The target is a RusA-like protein from Dehalococcoides.

Target sequence: MKIKSTIYMHPVAKGRPRLGQHRTYTPVDTVRAENYIKYTLAQEFHEPPFGKDDALKLTVTFYRQRPASTPKRVTQPITRPDIDNYLKLLCDACNGVLWHDDSQITTMHIFKRYGTPCIELTVEEDYDGNA

Starting binder: MKEFELGPLRITIFLEKGEVYVNISANPELPLDDKTKEKIAKKIIEAYKKLGYEAVVAFTFIE

Computed backbone of the complex, before any changes:
């Protein structure tokens, strides 16, 4: 079984990266972003589709809008937010939805790219460790 | 929560506190290409924005 989802939203990273902005952004926006992911996927999955003992492979790409000011030679996003903080928010949002717990994830392929803002993911059983 | 079908698509809409959560799934035999998904998502998000709602749209499939 393979689950594929494309979530059309601007990716949000876990934590408080925007201290000193004129708006109180960090904790409310983090919770809102987790809810976007959680509640949208929960429309399809009322309980985790994988068993508690299943080892899982996650493949995910975080697409971010390219700023107009970015030099043309810079083809990938090399500025904050960091890719691991994007992942942290996604994993927290998907606990109890796509899997029982993200401790089940034994292989990850994670990408940060420019493109139409979205999160594109695939989850499947991980057979790589059985080889 | 509202659920309806539009051809091969199953569309689920959930509204909570001024935010709209739309999930679209399809028969596994009728996949949508990326450009079509993007176009549909943009139109839904823009329509809800005109109505004063923030919307997120996802396409979710089981293979």
């Amino acid at each position: 079984m393979k689950i594929k989802s494309t979530i059309y939203m601007h990716p949000v990273a876990k934590g408080r990266p925007r201290l000193g902005q004129h708006r109180t952004y960090t904790p409310v926006d983090t919770v809102r972003a987790e809810n976007y992911i959680k509640y949208t996927l929960a429309q399809e999955f009322h309980e985790p589709p994988f068993g508690k003992d299943d080892a899982l492979k996650l493949t995910v790409t975080f697409y971010r809008q390219r700023p107009a000011s970015t030099p043309k030679r810079v083809t990938q996003p090399i500025t904050r937010p960091d890719i691991d903080n994007y992942l942290k928010l996604l994993c927290d949002a998907c606990n109890g939805v796509l899997w029982h717990d993200d401790s089940q994830i034994t292989t990850m392929h994670i990408f940060k790219r420019y493109g139409t803002p979205c999160i594109e993911l695939t989850v499947e059983e991980d057979y790589d460790g059985n080889a | 929560m509202k659920e309806f079908e539009l051809g091969p698509l199953r569309i689920t809409i959930f509204l909570e506190k001024g935010e709209v959560y739309v999930n679209i799934s399809a028969n596994p035999e009728l996949p949508l290409d990326d450009k079509t998904k993007e176009k549909i998502a943009k139109k839904i998000i823009e329509a809800y924005k005109k109505l004063g709602y923030e919307a997120v749209v996802a396409f979710t499939f089981i293979e």

Every structure and binding outcome here comes from computation, and nothing has been measured.

We begin with p.Val56Thr + p.Phe61Ala + p.Glu63Arg, all in the binder's fourth strand, which pairs with a target strand. Val56 touches target Met9 and Tyr36, Phe61 bonds to target Lys4 through its backbone, and Glu63 forms a salt bridge with that lysine. Predicted binding is sharply reduced, so the starting design remains the template, our best so far. The backbone bonds survive, but the Met9 contact and the salt bridge go. Arginine probably suits a neighbouring lysine poorly.

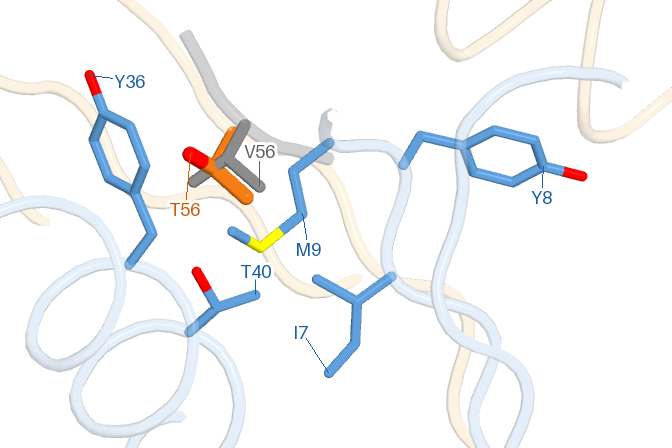
Here p.Val56Thr is shown near target Met9 and Tyr36, with the old side chain gray, the new one orange and target residues blue. Here and below, any dashes link polar atoms that lie close in one sampled model; the description keeps to bonds found in a majority of the models.

Next is p.Asp34Ser + p.Glu38Leu + p.Phe61Leu + p.Glu63Pro. In the binder's helix, Asp34 sits near the like-charged target Glu120, and Glu38 touches target Tyr8 and Thr116. Glu63 pairs its backbone with target Lys2. The variant comes out far behind in the prediction and cannot be placed reliably. Proline lacks an amide hydrogen, which may disrupt strand pairing.

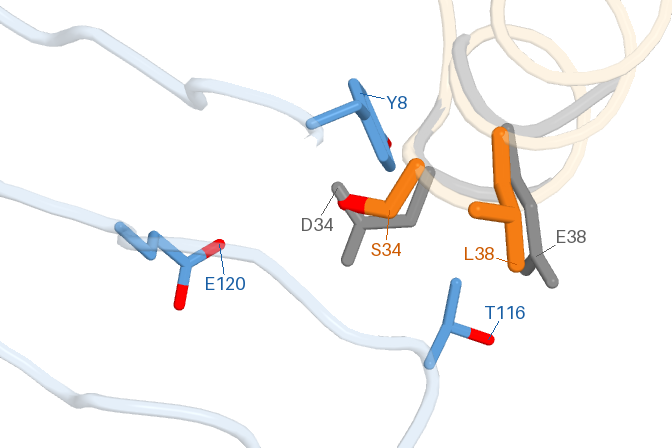
The changes p.Glu38Leu and p.Asp34Ser are overlaid on the template's pose near target Tyr8, Thr116 and Glu120.

In p.Ala41Arg + p.Phe59Tyr + p.Ile62Leu, the first two original residues flank target Tyr8, while Ile62 touches target Met1 and Phe45. This is predicted to bind far worse, with an uncertain binding position. A long arginine may not fit where alanine did.

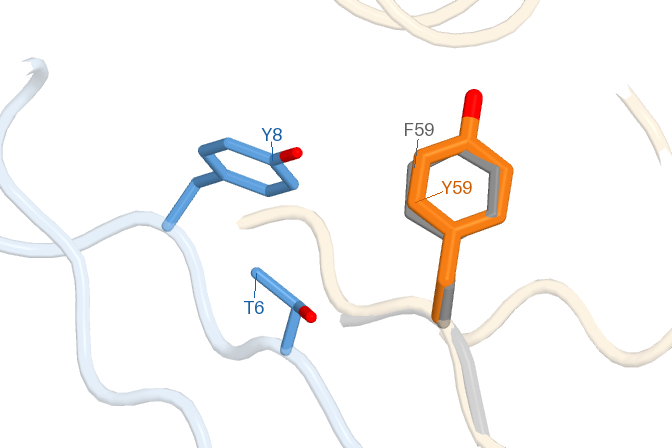
The change p.Phe59Tyr appears with target Thr6 and Tyr8.

Now take p.Phe59Leu alone. Phe59 rests against target Tyr8 and bonds through its backbone to target Ser5 and Thr6. Predicted affinity is lower. Leucine keeps those contacts, but binder Lys37 leaves Tyr8, and binder Ile62 replaces Thr60 against target Glu44. The aromatic ring probably supports the surrounding packing better.

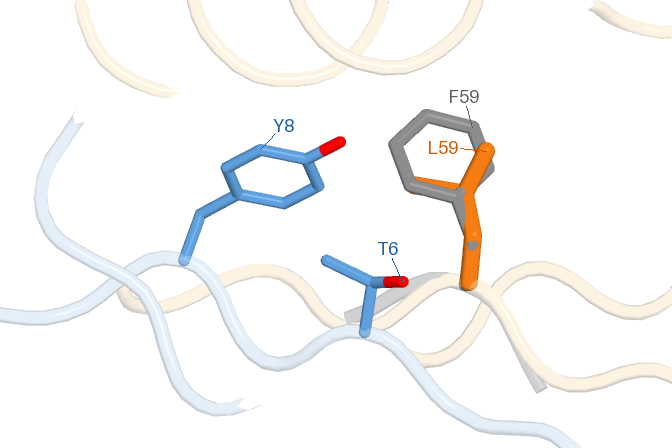
The change p.Phe59Leu sits beside target Thr6 and Tyr8.

Consider p.Glu38Pro + p.Glu54His + p.Phe59Leu. Glu38 and Phe59 both meet target Tyr8, and Glu54, in the fourth strand, grazes target Tyr36. The combination is predicted to be highly damaging. His54 hydrogen-bonds to Tyr36, but contacts with target Thr116 and the bond from position 59 to Ser5 disappear. Proline may distort the helix, compounding the leucine's cost.

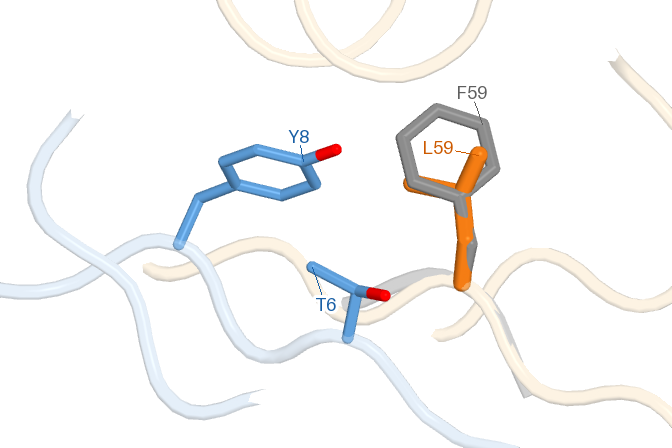
This variant's p.Phe59Leu is drawn with target Thr6 and Tyr8.

We move to the third strand with p.Asn23Leu. Asn23 touches Gln43 and hydrogen-bonds to Glu44 on the target's helix. Predicted binding is essentially unchanged. The pose shifts, bringing leucine against target Tyr36 and Tyr39, while other binder residues bond to target Arg32, Asn35 and Gln43. The gains seem to offset the losses, and we keep the template.

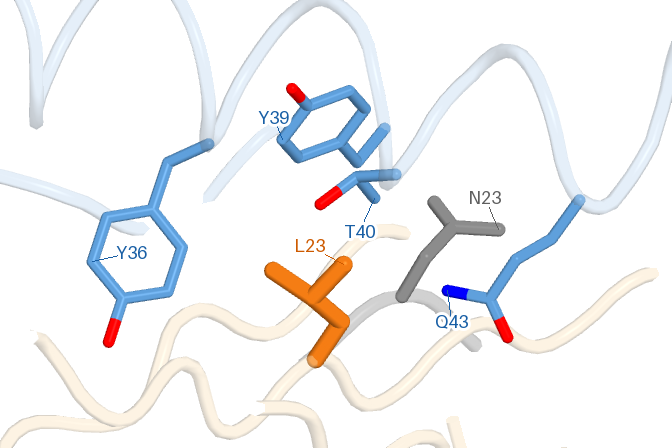
The change p.Asn23Leu appears near target Tyr36, Tyr39 and Gln43, with the old binder overlaid on the new pose.

Then comes p.Arg10Lys + p.Thr12Asn + p.Asn23His. In the second strand, Arg10 forms a salt bridge with target Glu44, and Thr12, like Asn23, touches target Gln43. The variant comes out level in the prediction and is not adopted. His23 spans target Thr40, Gln43 and Glu44, and Gln43 gains bonds to the binder's backbone, perhaps compensating for the lost salt bridge and contacts with target Ser5.

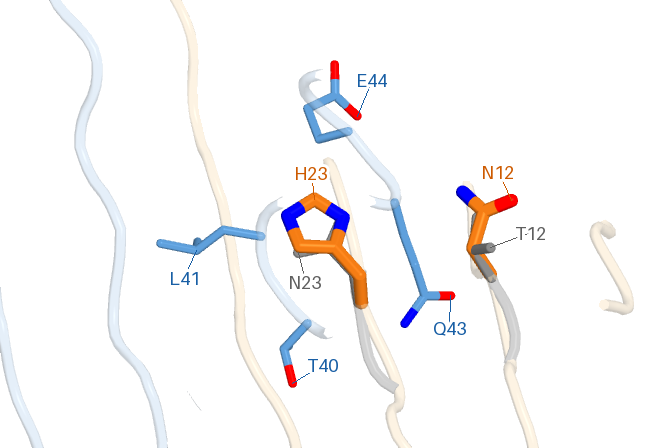
The changes p.Asn23His and p.Thr12Asn face target Thr40, Gln43 and Glu44.

With p.Glu19Asp we shorten a third-strand side chain that leans on target Tyr36. This is predicted to be advantageous and becomes the template. Asp19 keeps that contact, hydrogen-bonds to the tyrosine and forms a salt bridge with target Arg32. Here the shorter side chain seems to position its carboxylate well for both partners.

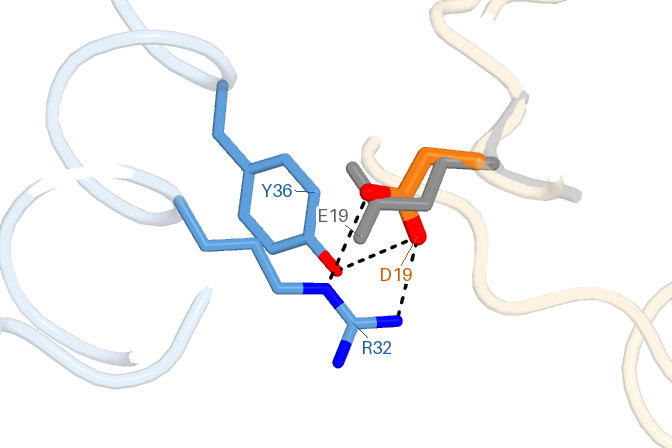
The change p.Glu19Asp is shown with target Arg32 and Tyr36.

The variant p.Glu38Asn + p.Ala41Val + p.Phe59Leu + p.Ile62Gln alters three residues around target Tyr8 and one against target Met1 and Phe45. Predicted affinity is far lower, and no dependable binding position emerges. Leu59 was already unfavorable alone, and branched Val41 may add crowding.

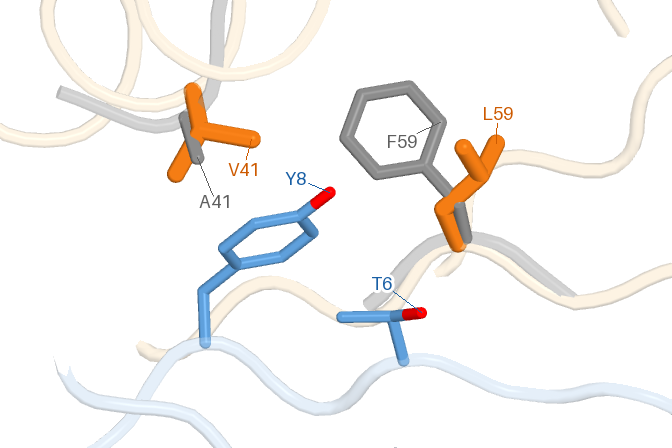
The changes p.Phe59Leu and p.Ala41Val appear with target Thr6 and Tyr8.

Now we try p.Met1Gln + p.Asn23Gln + p.Glu38Lys + p.Lys42Arg. Binder Met1 and Lys42 only brush target Gln43 and Thr116, respectively, while Asn23 hydrogen-bonds to target Glu44 and Glu38 to Thr116. It comes out behind in the prediction. Gln23 and Lys38 stay in contact but lose those hydrogen bonds, and the other two make no lasting contact. Other variants absorb the loss of either bond, so the cause is unclear.

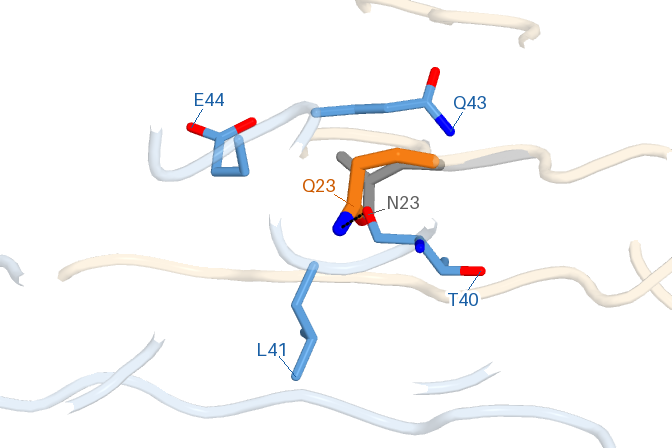
The change p.Asn23Gln lies near target Thr40, Gln43 and Glu44.

Next, p.Glu54Phe replaces an acid that lightly touches target Arg32 and Tyr36. It is predicted to bind worse. The ring settles against Tyr36, but binder Tyr21 loses a backbone bond to target Gln43. Removing negative charge near Arg32 may cost more than the ring repays.

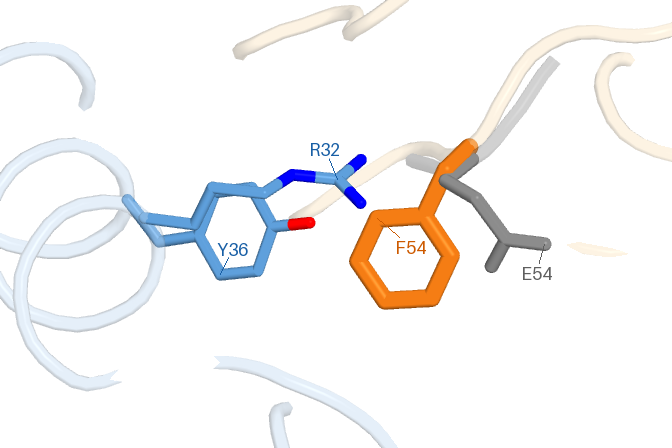
The change p.Glu54Phe is drawn with target Arg32 and Tyr36.

In p.Glu38His + p.Ala58Ser + p.Ile62Tyr, the original residues meet target Tyr8 and Thr116, Ile7 and Thr40, and Met1 and Phe45, respectively. Predicted binding is greatly reduced. The new side chains hydrogen-bond to target Tyr8, Thr40 and Glu44, but binder Asp19 and Tyr21 each lose a bond. A polar serine and a bulky tyrosine may sit poorly against these largely nonpolar spots.

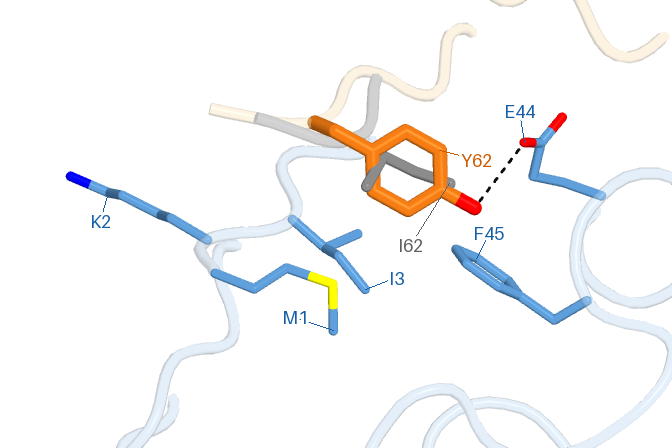
The change p.Ile62Tyr appears among target Met1, Ile3, Glu44 and Phe45.

We turn to p.Phe14Leu + p.Glu54Asp + p.Phe61Tyr. Phe14, in the second strand, touches target Tyr39, Glu54 skims target Arg32 and Tyr36, and Phe61 pairs with target Lys4. The variant comes out ahead in the prediction and is our new template. Asp54 forms a salt bridge with Arg32, Tyr61 keeps the backbone bond, and Leu14 makes only faint contact. The salt bridge is a plausible contributor, though no change is tested alone.

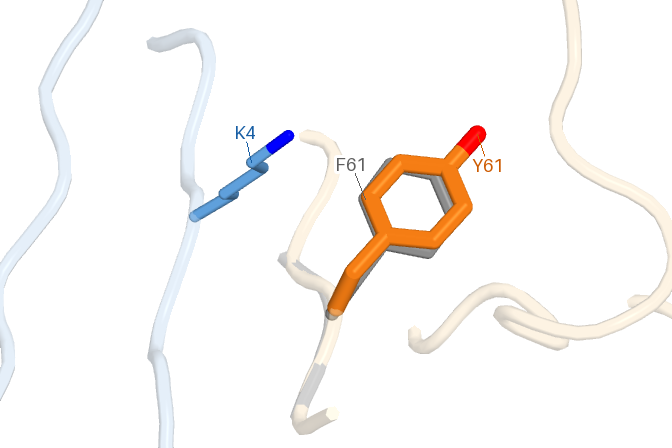
The change p.Phe61Tyr is shown beside target Lys4.

Take p.Thr12Val + p.Ser25Ala + p.Ala41Ile + p.Ala58Ser. Thr12 touches target Gln43, third-strand Ser25 hydrogen-bonds to target Glu44, and the alanines meet target Tyr8 and Ile7. It is predicted to bind much worse, without a trustworthy pose. Losing two hydroxyls beside polar partners and enlarging two small residues could both contribute.

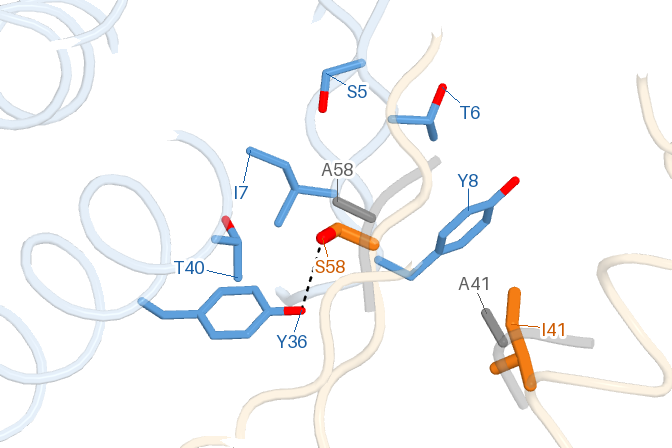
The changes p.Ala58Ser and p.Ala41Ile appear near target Ile7, Tyr8 and Thr40.

Then we have p.Val22Arg + p.Lys37Leu + p.Val56Lys. Third-strand Val22 grazes target Thr40 and Gln43, helical Lys37 lies against target Tyr8, and Val56 meets target Met9 and Tyr36. Predicted affinity is much lower. Arg22 and Leu37 make no stable contact, and although Lys56 keeps its neighbours, binder Asp19 loses its salt bridge and hydrogen bond. Added positive charge may disturb the region around target Arg32.

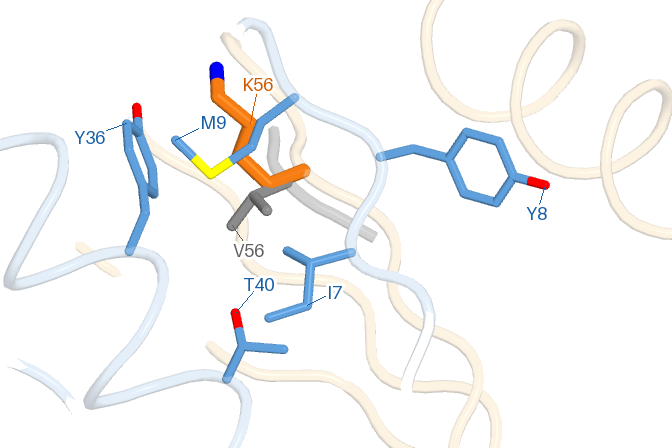
The change p.Val56Lys is drawn near target Met9, Tyr36 and Thr40.

In p.Leu14His + p.Tyr21Asn + p.Ile45Met, Tyr21 lies against target Tyr36 and Tyr39, whereas Leu14 skims target Tyr39 and Gln43, and helical Ile45 skims target Tyr8. The set is predicted to be severely damaging. His14 and Met45 make firmer contact, and Asn21 bonds to target Thr40 but abandons both tyrosines. Losing that aromatic packing is a likely cause.

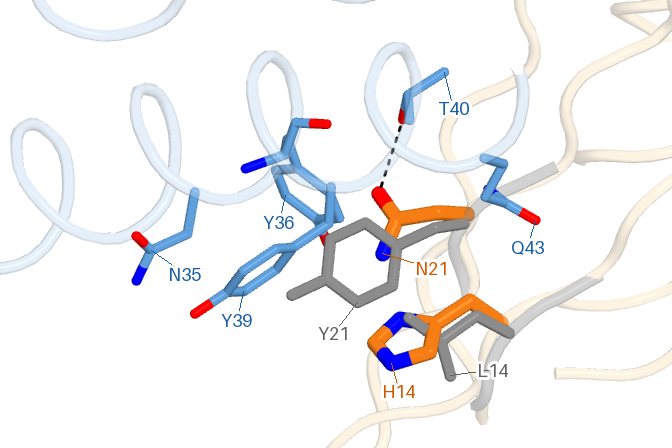
The changes p.Tyr21Asn and p.Leu14His face target Tyr36, Tyr39, Thr40 and Gln43.

Next comes p.Glu16Leu + p.Asp19Glu + p.Glu38Tyr. Second-strand Glu16 has no regular target partner, Asp19 engages target Arg32 and Tyr36, and Glu38 meets target Tyr8 and Thr116. These changes are predicted to be tolerated, and the template stays. Leu16 reaches target Tyr39, Glu19 now matches the aspartate's contacts, and Tyr38 keeps both neighbours but loses the Thr116 hydrogen bond. Either acid can apparently serve at 19 in this setting.

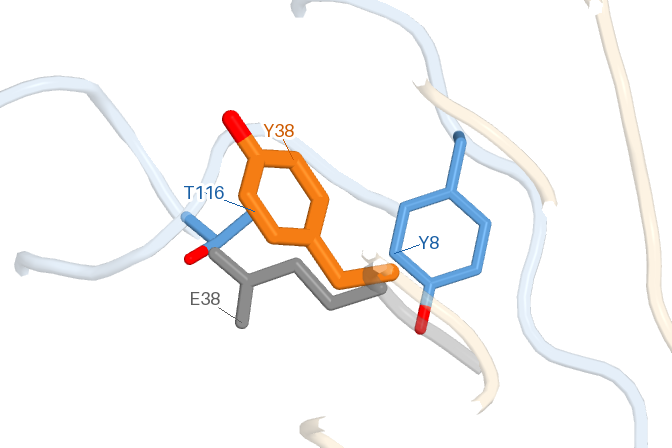
The change p.Glu38Tyr sits beside target Tyr8 and Thr116.

Consider p.Leu15Glu + p.Val20Ala + p.Asn23His + p.Ile62Val. Leu15 and Val20, in the second and third strands, have no steady target partners. Asn23 meets target Thr40, Gln43 and Glu44, and Ile62 meets target Met1, Glu44 and Phe45. Predicted binding is improved, giving a new template. Glu15 and Ala20 stay clear of the target, His23 keeps the same neighbours, and Val62 releases Glu44. Binder Arg10 regains its Glu44 salt bridge and Thr12 hydrogen-bonds to Gln43, so the benefit may be indirect.

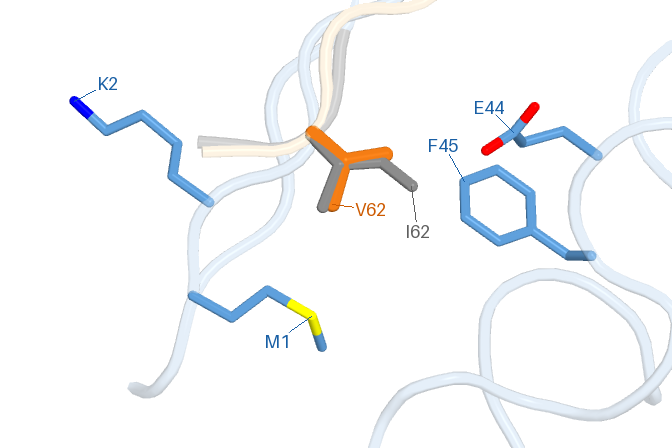
The change p.Ile62Val appears with target Met1, Glu44 and Phe45.

Now we examine p.Lys37Phe + p.Glu38Val + p.Ala58Met + p.Glu63Gln. Lys37 and Glu38 flank target Tyr8 and hydrogen-bond to target Thr6 and Thr116, respectively. Ala58 touches target Ile7, and Glu63 lies along target Lys2. The variant comes out behind in the prediction. Both hydrogen bonds vanish, and Gln63 keeps only its backbone bond. Met58 reaches target Thr40 and Leu41, but its bulk may push the surfaces apart, since binder Ser25 also releases target Glu44.

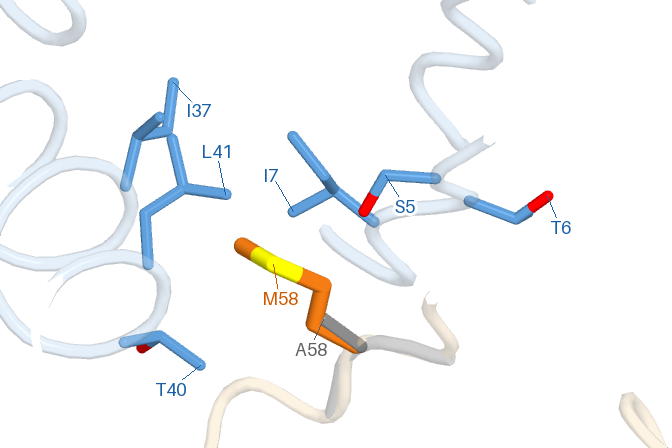
The change p.Ala58Met is shown near target Ile7, Thr40 and Leu41.

The best design is therefore the template carrying p.Phe14Leu + p.Leu15Glu + p.Glu19Asp + p.Val20Ala + p.Asn23His + p.Glu54Asp + p.Phe61Tyr + p.Ile62Val. It is predicted to bind far better than the starting design, with a confidently modelled interface.

Final binder: MKEFELGPLRITILEEKGDAYVHISANPELPLDDKTKEKIAKKIIEAYKKLGYDAVVAFTYVE

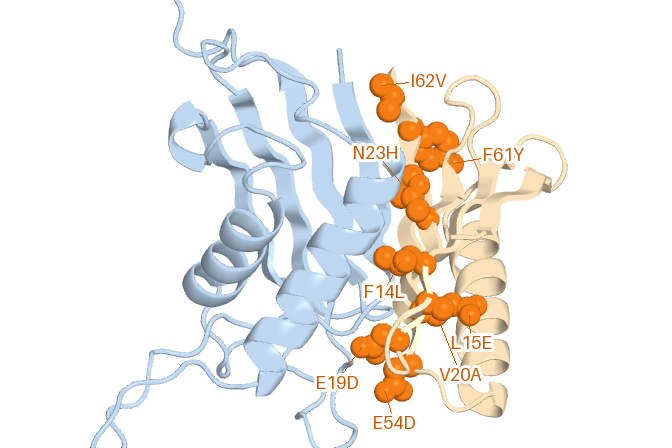
The final complex shows the target in pale blue, the binder in pale orange and the changed side chains as orange spheres.

So what does this target want? The predictions favor a binder strand, residues 57 to 63, whose backbone pairs with target Lys2 through Tyr8. Along it they favor nonpolar Val56, small Ala58, aromatic residues at 59 and 61, and a compact hydrophobic residue at 62. Binder Phe59, Lys37, Glu38 and small Ala41 surround target Tyr8, though position 38 allows some variation.

Against the target's helix, the predictions favor acids at binder positions 19 and 54 for Arg32, and Tyr21 for the target's two tyrosines. Binder Arg10, Thr12, His23 and Ser25 supply polar partners for target Gln43 and Glu44, with some latitude at the first three.

They disfavor leucine at 59 and phenylalanine at 54, each tested alone. On weaker evidence from combined changes, they also argue against enlarging 41 or 58, removing the ring at 21, placing positive charge at 56 or 63, and putting proline in the helix or the pairing strand.